The target is restriction endonuclease subunit S.

Target sequence: MSKIDELIQELCPNGVEWKPLGDICISLKKGTLKQGELISDGAYPVINSGREWYGFYNSYNNEEGAFIIAARGEYAGFVSYIATKFWAGGLCYPYRSIKEDVILTKFIYYYLKNIEQSIMNVLVARGSIPAINKSDVDKIQIPIPSLPIQQEIVSILDKFTELEAELEAELEARKKQYEYYRNKLLTFKNRADT

Starting binder: MERRVRFTEEDRERLRELQRLAIEALERARREGMSPEEKQEFIRIFGELSIATFVYSLPEPPESVVRFYRGALERIERRLRRLMRRRR

Folding the sequences together gives this model.
Amino acid sequence: MSKIDELIQELCPNGVEWKPLGDICISLKKGTLKQGELISDGAYPVINSGREWYGFYNSYNNEEGAFIIAARGEYAGFVSYIATKFWAGGLCYPYRSIKEDVILTKFIYYYLKNIEQSIMNVLVARGSIPAINKSDVDKIQIPIPSLPIQQEIVSILDKFTELEAELEAELEARKKQYEYYRNKLLTFKNRADT
Amino acid sequence: MERRVRFTEEDRERLRELQRLAIEALERARREGMSPEEKQEFIRIFGELSIATFVYSLPEPPESVVRFYRGALERIERRLRRLMRRRR
């Protein structure tokens, strides 16, 4: 019996318990950093409201292991995960599970990432500056399967994420290799003229 | 030993129809305005549909899984139709 078969059987005969995100997660510290306060070679990433890190800083306001939801701007509702110490800016909602032995922070991240587009479509207020309210985020229902199922899902998705990163790196390396040889051939032609 | 069965193409088409209904219901609700409770119900339904999509992709799930998720889709459909009937 594969681990996937065990997962399916546990998901099914009576379903899973669901709880609001705000009941199972701690809201983490955050604090505004102005763009001029960022340090380009700083030790810690600064997370704000974008798909990319806002910048870097020499201090942190949070320990490693959190998921973050962008609160305002073009990418309001975007869900990210950070495995290192970091500074959470004022335009995001950083969270961690209250009890890892009940529900994994990374399982919550993967679930929210899976429904990210629905979150953006339903909860993000459309106006001149898109925004999502913390009260709406805290009410999002999160499924709570058994811990072994959570661990298996996280393990599978971590491996998939690693594979995607490996494939992207290989594609970029091949593009650079192609560009190098193409340019070398054009340079050879010019040198032969002289 | 639990018997294994396959979701039929009819089963998968019903899931696709329900996914389309969910999107339609949401689009109407967005135009007319949603209460906070309606927003959370839509998010929950999309979460449940996401899980069902994974389950329906399995080649030979246990028969109890097939029965449960056929029932789950019927319950989701009734919830979506209630959300649509609240519109004026």

Every structure and binding outcome here comes from prediction, and nothing has been measured.

The first variant makes R30->K in binder helix 1, where the arginine hydrogen-bonds to the backbone of target N121. Predicted affinity falls sharply, and the binder cannot be placed reliably on the target. Lysine keeps the charge, so arginine's longer reach or hydrogen-bonding geometry probably matters. The starting binder remains the working design.

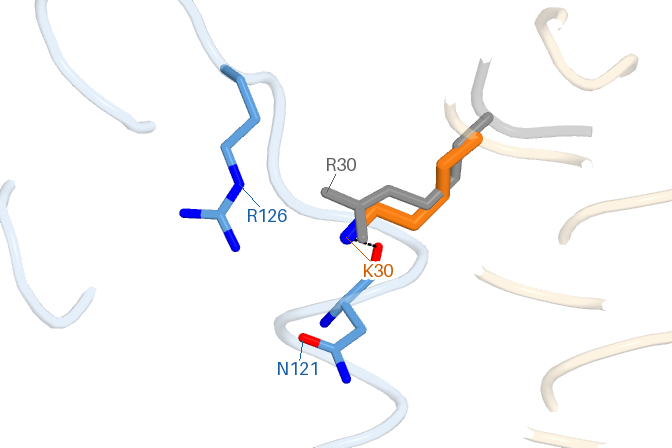
R30->K is shown with the old side chain in gray, the new one in orange, and target N121 and R126 in blue. Only one of the repeated predictions is pictured each time, with dashes for its possible hydrogen bonds; the discussion ignores those that don't recur across predictions.

Next, Q40->F in helix 2 is paired with L58->F in the following loop. Q40 hydrogen-bonds to the target backbone at D136 and I140 and rests against K139, while L58 touches target I8. This variant is predicted to bind far worse. The binder docks differently, with F40 against target E164, L167 and E168, and F58 against target V16, W18 and P143. Phenylalanine cannot make glutamine's hydrogen bonds, though either substitution could be responsible.

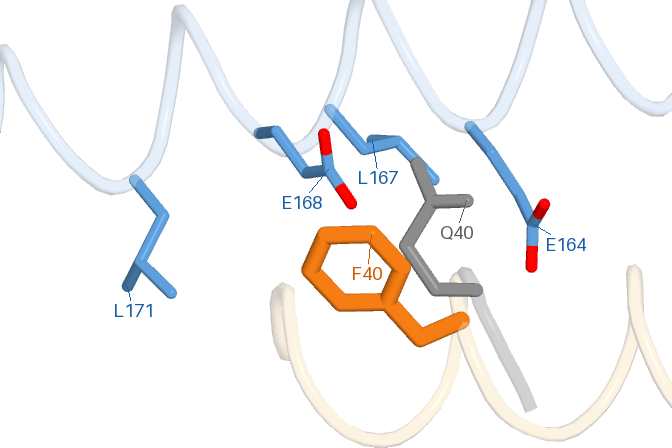
Q40->F appears with target E164, L167, E168 and L171, the old binder overlaid on the new pose.

P36->D replaces a helix 2 proline that has no consistent contact with the target. It is expected to hurt. D36 forms a salt bridge with target K139 but also lies near the negative D136, and binder Q40 loses its hydrogen bond to target I140. The repulsion and the lost bond may outweigh the new ion pair.

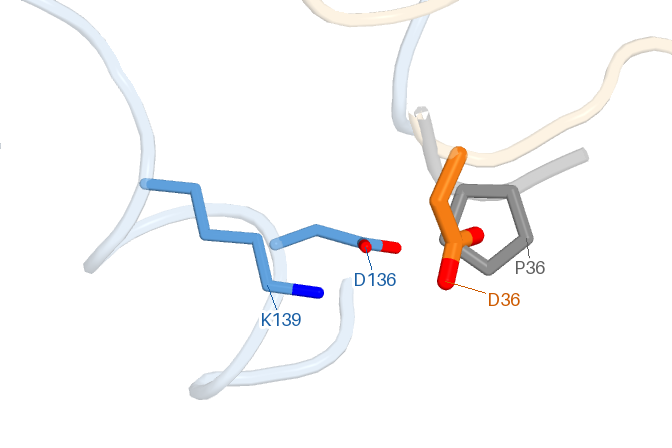
P36->D is shown beside target D136 and K139.

In helix 3, F68->A removes a ring that lies against target C12. The variant is predicted to bind better and becomes the working design. A68 only grazes C12, but the binder shifts: V55 meets target I8, P62 meets target D5, and Y69 hydrogen-bonds to the backbone of target C12. The bulky ring may have kept its neighbors from settling onto the target.

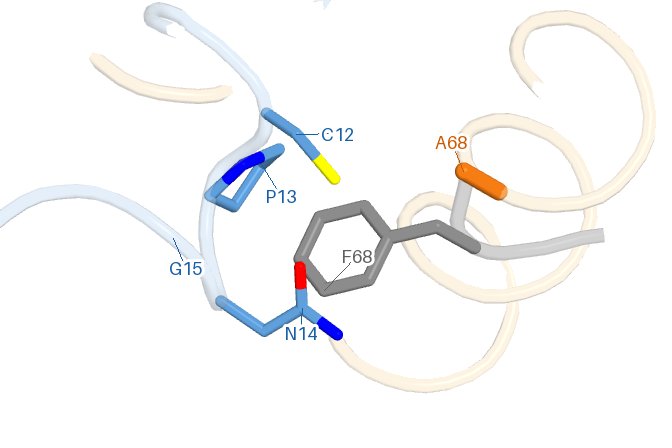
F68->A is shown with target C12, P13, N14 and G15.

R30->M and V65->R come together. R30 bonds to the backbone of target N121 near the positive R126, and V65, in helix 3, contacts target I8 and Q9. The pair is predicted to impair binding severely. Both new side chains only brush those partners, and binder Q40 and Y69 lose hydrogen bonds to the target backbone. Any relief from repulsion by R126 seems too small to offset these losses, though the two effects cannot be separated.

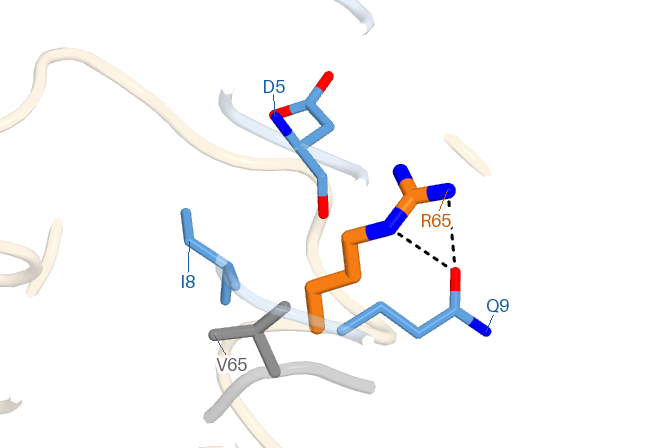
V65->R is shown near target D5, I8 and Q9.

K39->M alters a helix 2 lysine that lies along target V122 and L123. Predicted affinity falls steeply. The binder adopts another pose, with M39 against target L167. Although the lysine's partners are hydrophobic, its charged tip may help favor the original placement.

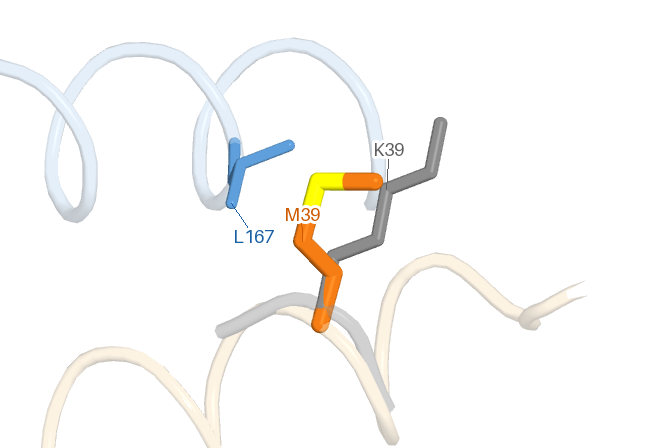
K39->M appears with target L167, the old binder overlaid on the new pose.

K39->H puts a ring in place of the same lysine beside target V122 and L123. This is expected to hurt greatly, and no dependable pose emerges. Histidine is shorter and mostly neutral, so it probably replaces neither the long aliphatic stem nor the charge.

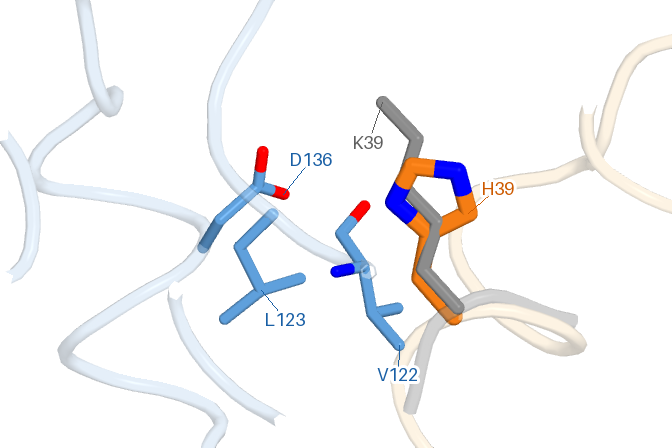
K39->H is overlaid on the earlier design's pose, with target V122, L123 and D136.

E48->W changes a helix 2 glutamate that rests against target W18. The variant is predicted to bind much worse. W48 reaches target C12, P13 and W18, but binder R44 loses its contact with W18, and Y69 loses a hydrogen bond to the backbone of target L11. The large indole seems to gain its contacts at its neighbors' expense.

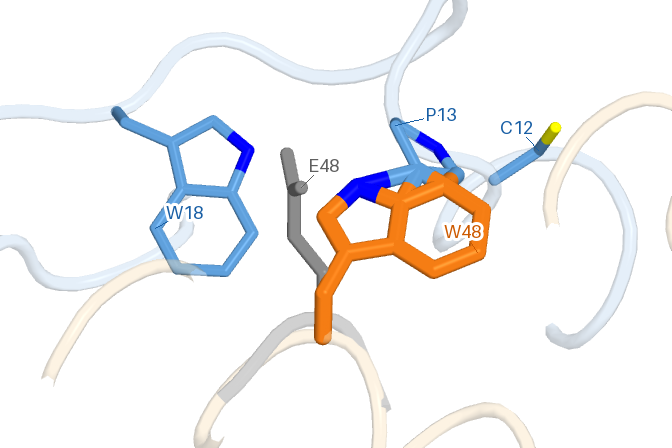
E48->W is shown with target C12, P13 and W18.

The next variant combines P62->L, in the loop before helix 3, with V65->S. P62 touches target D5, and V65 touches target I8 and Q9. Predicted affinity rises, and both substitutions join A68 in the working design. L62 keeps the D5 contact and extends to target M1, while S65 only skims I8 and Q9. Leucine's added reach is a plausible cause, but neither substitution is tested alone.

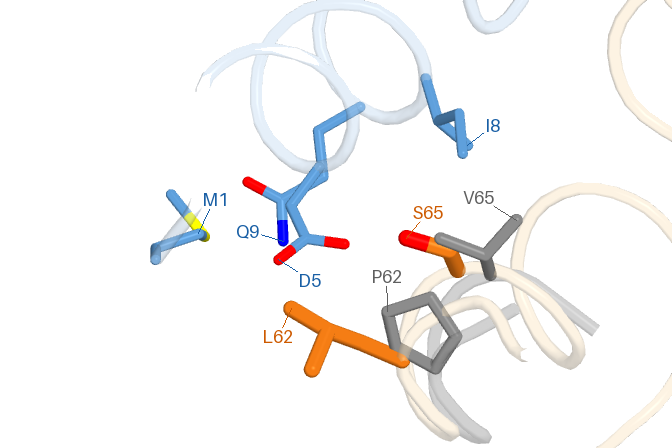
P62->L and V65->S are shown with target M1, D5, I8 and Q9.

R30->I replaces the arginine that bonds to the backbone of target N121, close to R126. It is predicted to impair binding heavily, leaving the binder without a reliable placement. Isoleucine's side chain cannot donate a hydrogen bond. Together with the lysine and methionine variants, this suggests a need for arginine's guanidinium group.

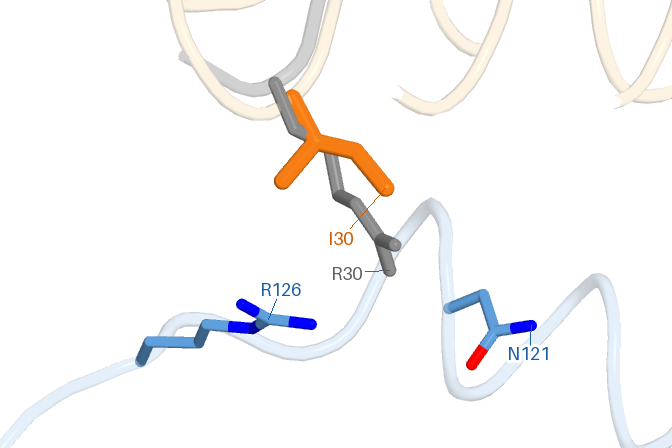
R30->I is overlaid on the earlier design's pose, with target N121 and R126.

K39->R and G47->R both fall in helix 2, where K39 contacts target V122 and L123, and G47 lightly touches target W18, Y111 and I115. The variant is predicted to bind far worse. The binder moves to an acidic stretch, where R39 forms a salt bridge with target E170 and R47 pairs with target E164 and E168. There may be no room for arginine at position 47 in the original pose, although losing K39 could also contribute.

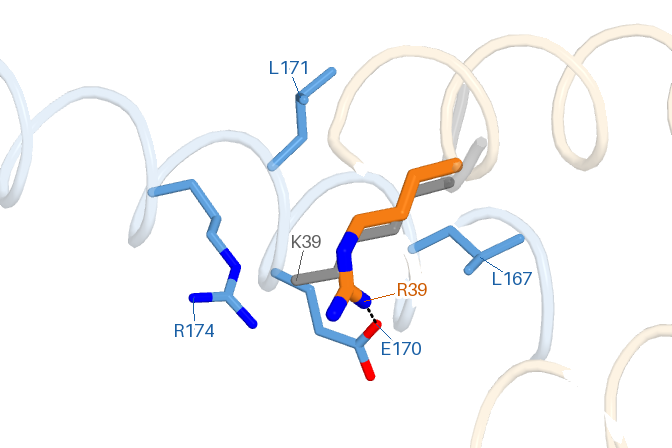
K39->R appears with target L167, E170, L171 and R174, the old binder overlaid on the new pose.

I43->S changes a helix 2 residue nestled among target S118, I119, V122, L123 and I140. A large fall in predicted affinity follows. In a different pose, S43 touches target L163 and hydrogen-bonds to E164. A small polar side chain probably cannot fill the mostly hydrophobic patch that isoleucine covers.

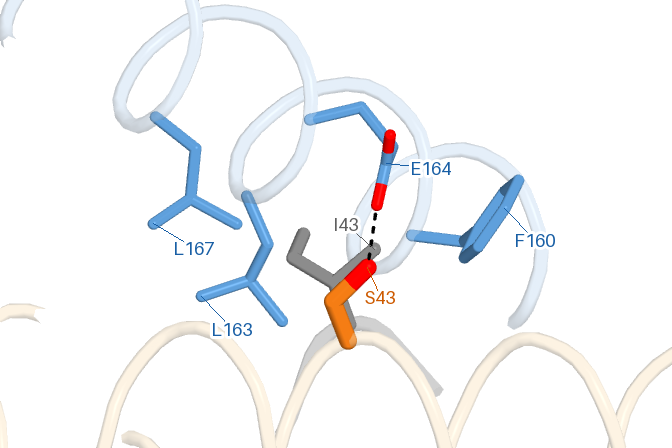
I43->S appears with target F160, L163, E164 and L167, the old binder overlaid on the new pose.

L58->S is tried with S65->V, which restores the starting valine. L58 lies against target I8, and S65 makes faint contact with I8 and Q9. The combination is expected to hurt. V65 regains its contacts with both, while S58 nearly loses touch with I8. Thinner hydrophobic cover from position 58 may be the cost, though the valine could share the blame.

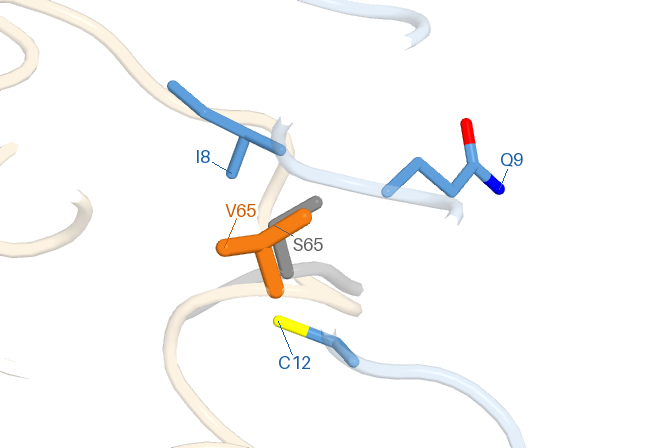
S65->V is shown with target I8, Q9 and C12.

R44->V shortens a helix 2 side chain that lies against target W18. Predicted affinity falls a long way. V44 touches target Q141 instead, binder I51 also loses W18, and I43 loses target I140. A new salt bridge from binder K39 to target D136 does not compensate. Arginine's length likely helps seat the helix over the tryptophan.

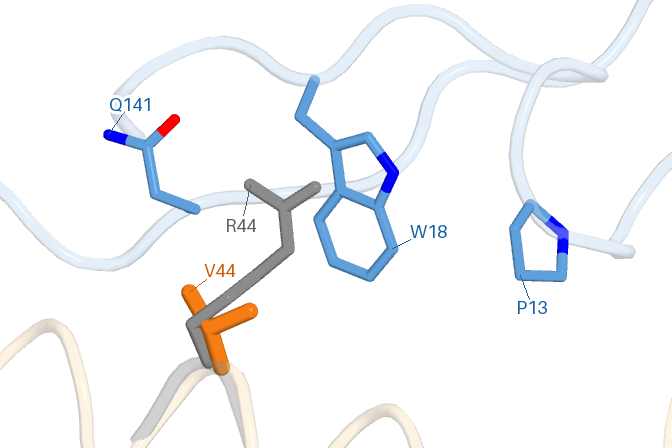
R44->V is shown with target P13, W18 and Q141.

Q40->Y replaces the glutamine that bonds to the backbone of target D136 and leans on K139. The variant is predicted to bind worse. Y40 keeps both interactions and adds target L123 and I140, but binder F42 loses target V122, and I43 loses target S118 and I119. The ring may pry helix 2 away from that patch.

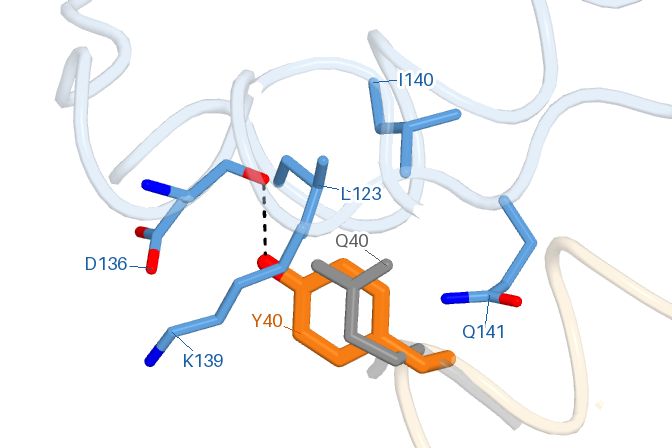
Q40->Y is shown with target L123, D136, K139, I140 and Q141.

S65->D adds a charge where serine lightly brushes target I8 and Q9. It is predicted to impair binding. D65 contacts I8 but sits close to target D5, so repulsion between the carboxylates is the likely cause.

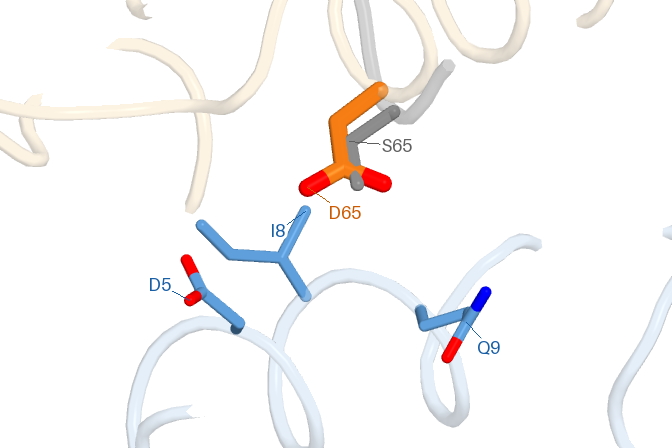
S65->D is shown with target D5, I8 and Q9.

I51->V and F54->L trim two helix 2 side chains. I51 sits among target L11, P13, W18 and P143, whereas F54 just reaches target L7. The pair is expected to hurt badly. V51 retains only L11, and L54 has no lasting contact with the target. The lost packing at position 51 looks the likelier cause, though the pairing leaves this unproven.

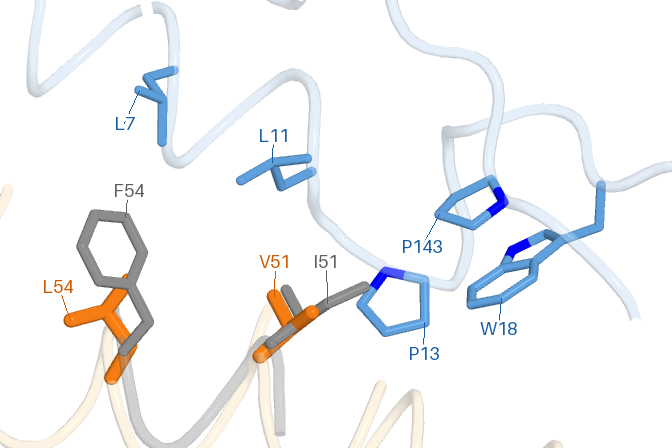
I51->V and F54->L are shown with target L7, L11, P13, W18 and P143.

The best design overall carries F68->A, P62->L and V65->S. It is predicted to bind far better than the starting binder, and its interface is modelled with confidence.

Final binder: MERRVRFTEEDRERLRELQRLAIEALERARREGMSPEEKQEFIRIFGELSIATFVYSLPEPLESSVRAYRGALERIERRLRRLMRRRR

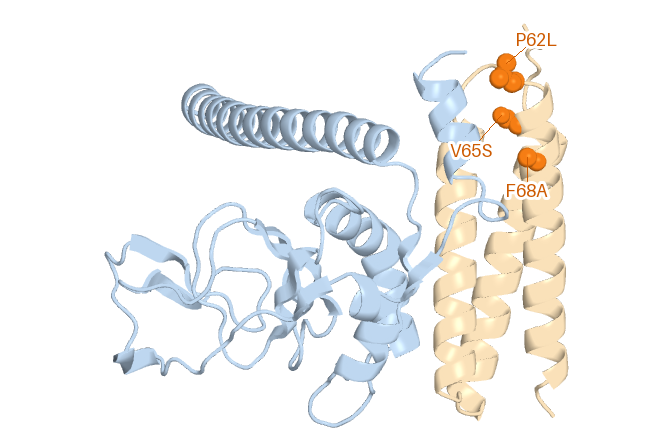
The whole final complex is shown with the target in pale blue, the binder in pale orange, and side chains that differ from the start as orange spheres.

For this target, the predictions favor a binder whose helix 2 spans two largely hydrophobic patches. At one, binder I43 supplies a branched nonpolar side chain to target I119, V122, L123 and I140, with the stem of K39 alongside. At the other, binder I51 fits among target L11, P13, W18 and P143, while the long side chains of R44 and E48 flank that tryptophan. Hydrogen bonds to the target backbone appear to fix the placement, running from binder R30 to N121, Q40 to D136, and Y69 to I8 and C12. Near the target's N-terminal helix, the favored combination is leucine at binder positions 58 and 62 with small, uncharged residues at 65 and 68.

The predictions argue against replacing binder R30 or K39, shortening I43, R44 or probably I51, placing aromatic rings at 40 or 48, and adding acidic residues near target D5 or D136. They favor side chains that fit their own site while leaving their neighbors' contacts intact.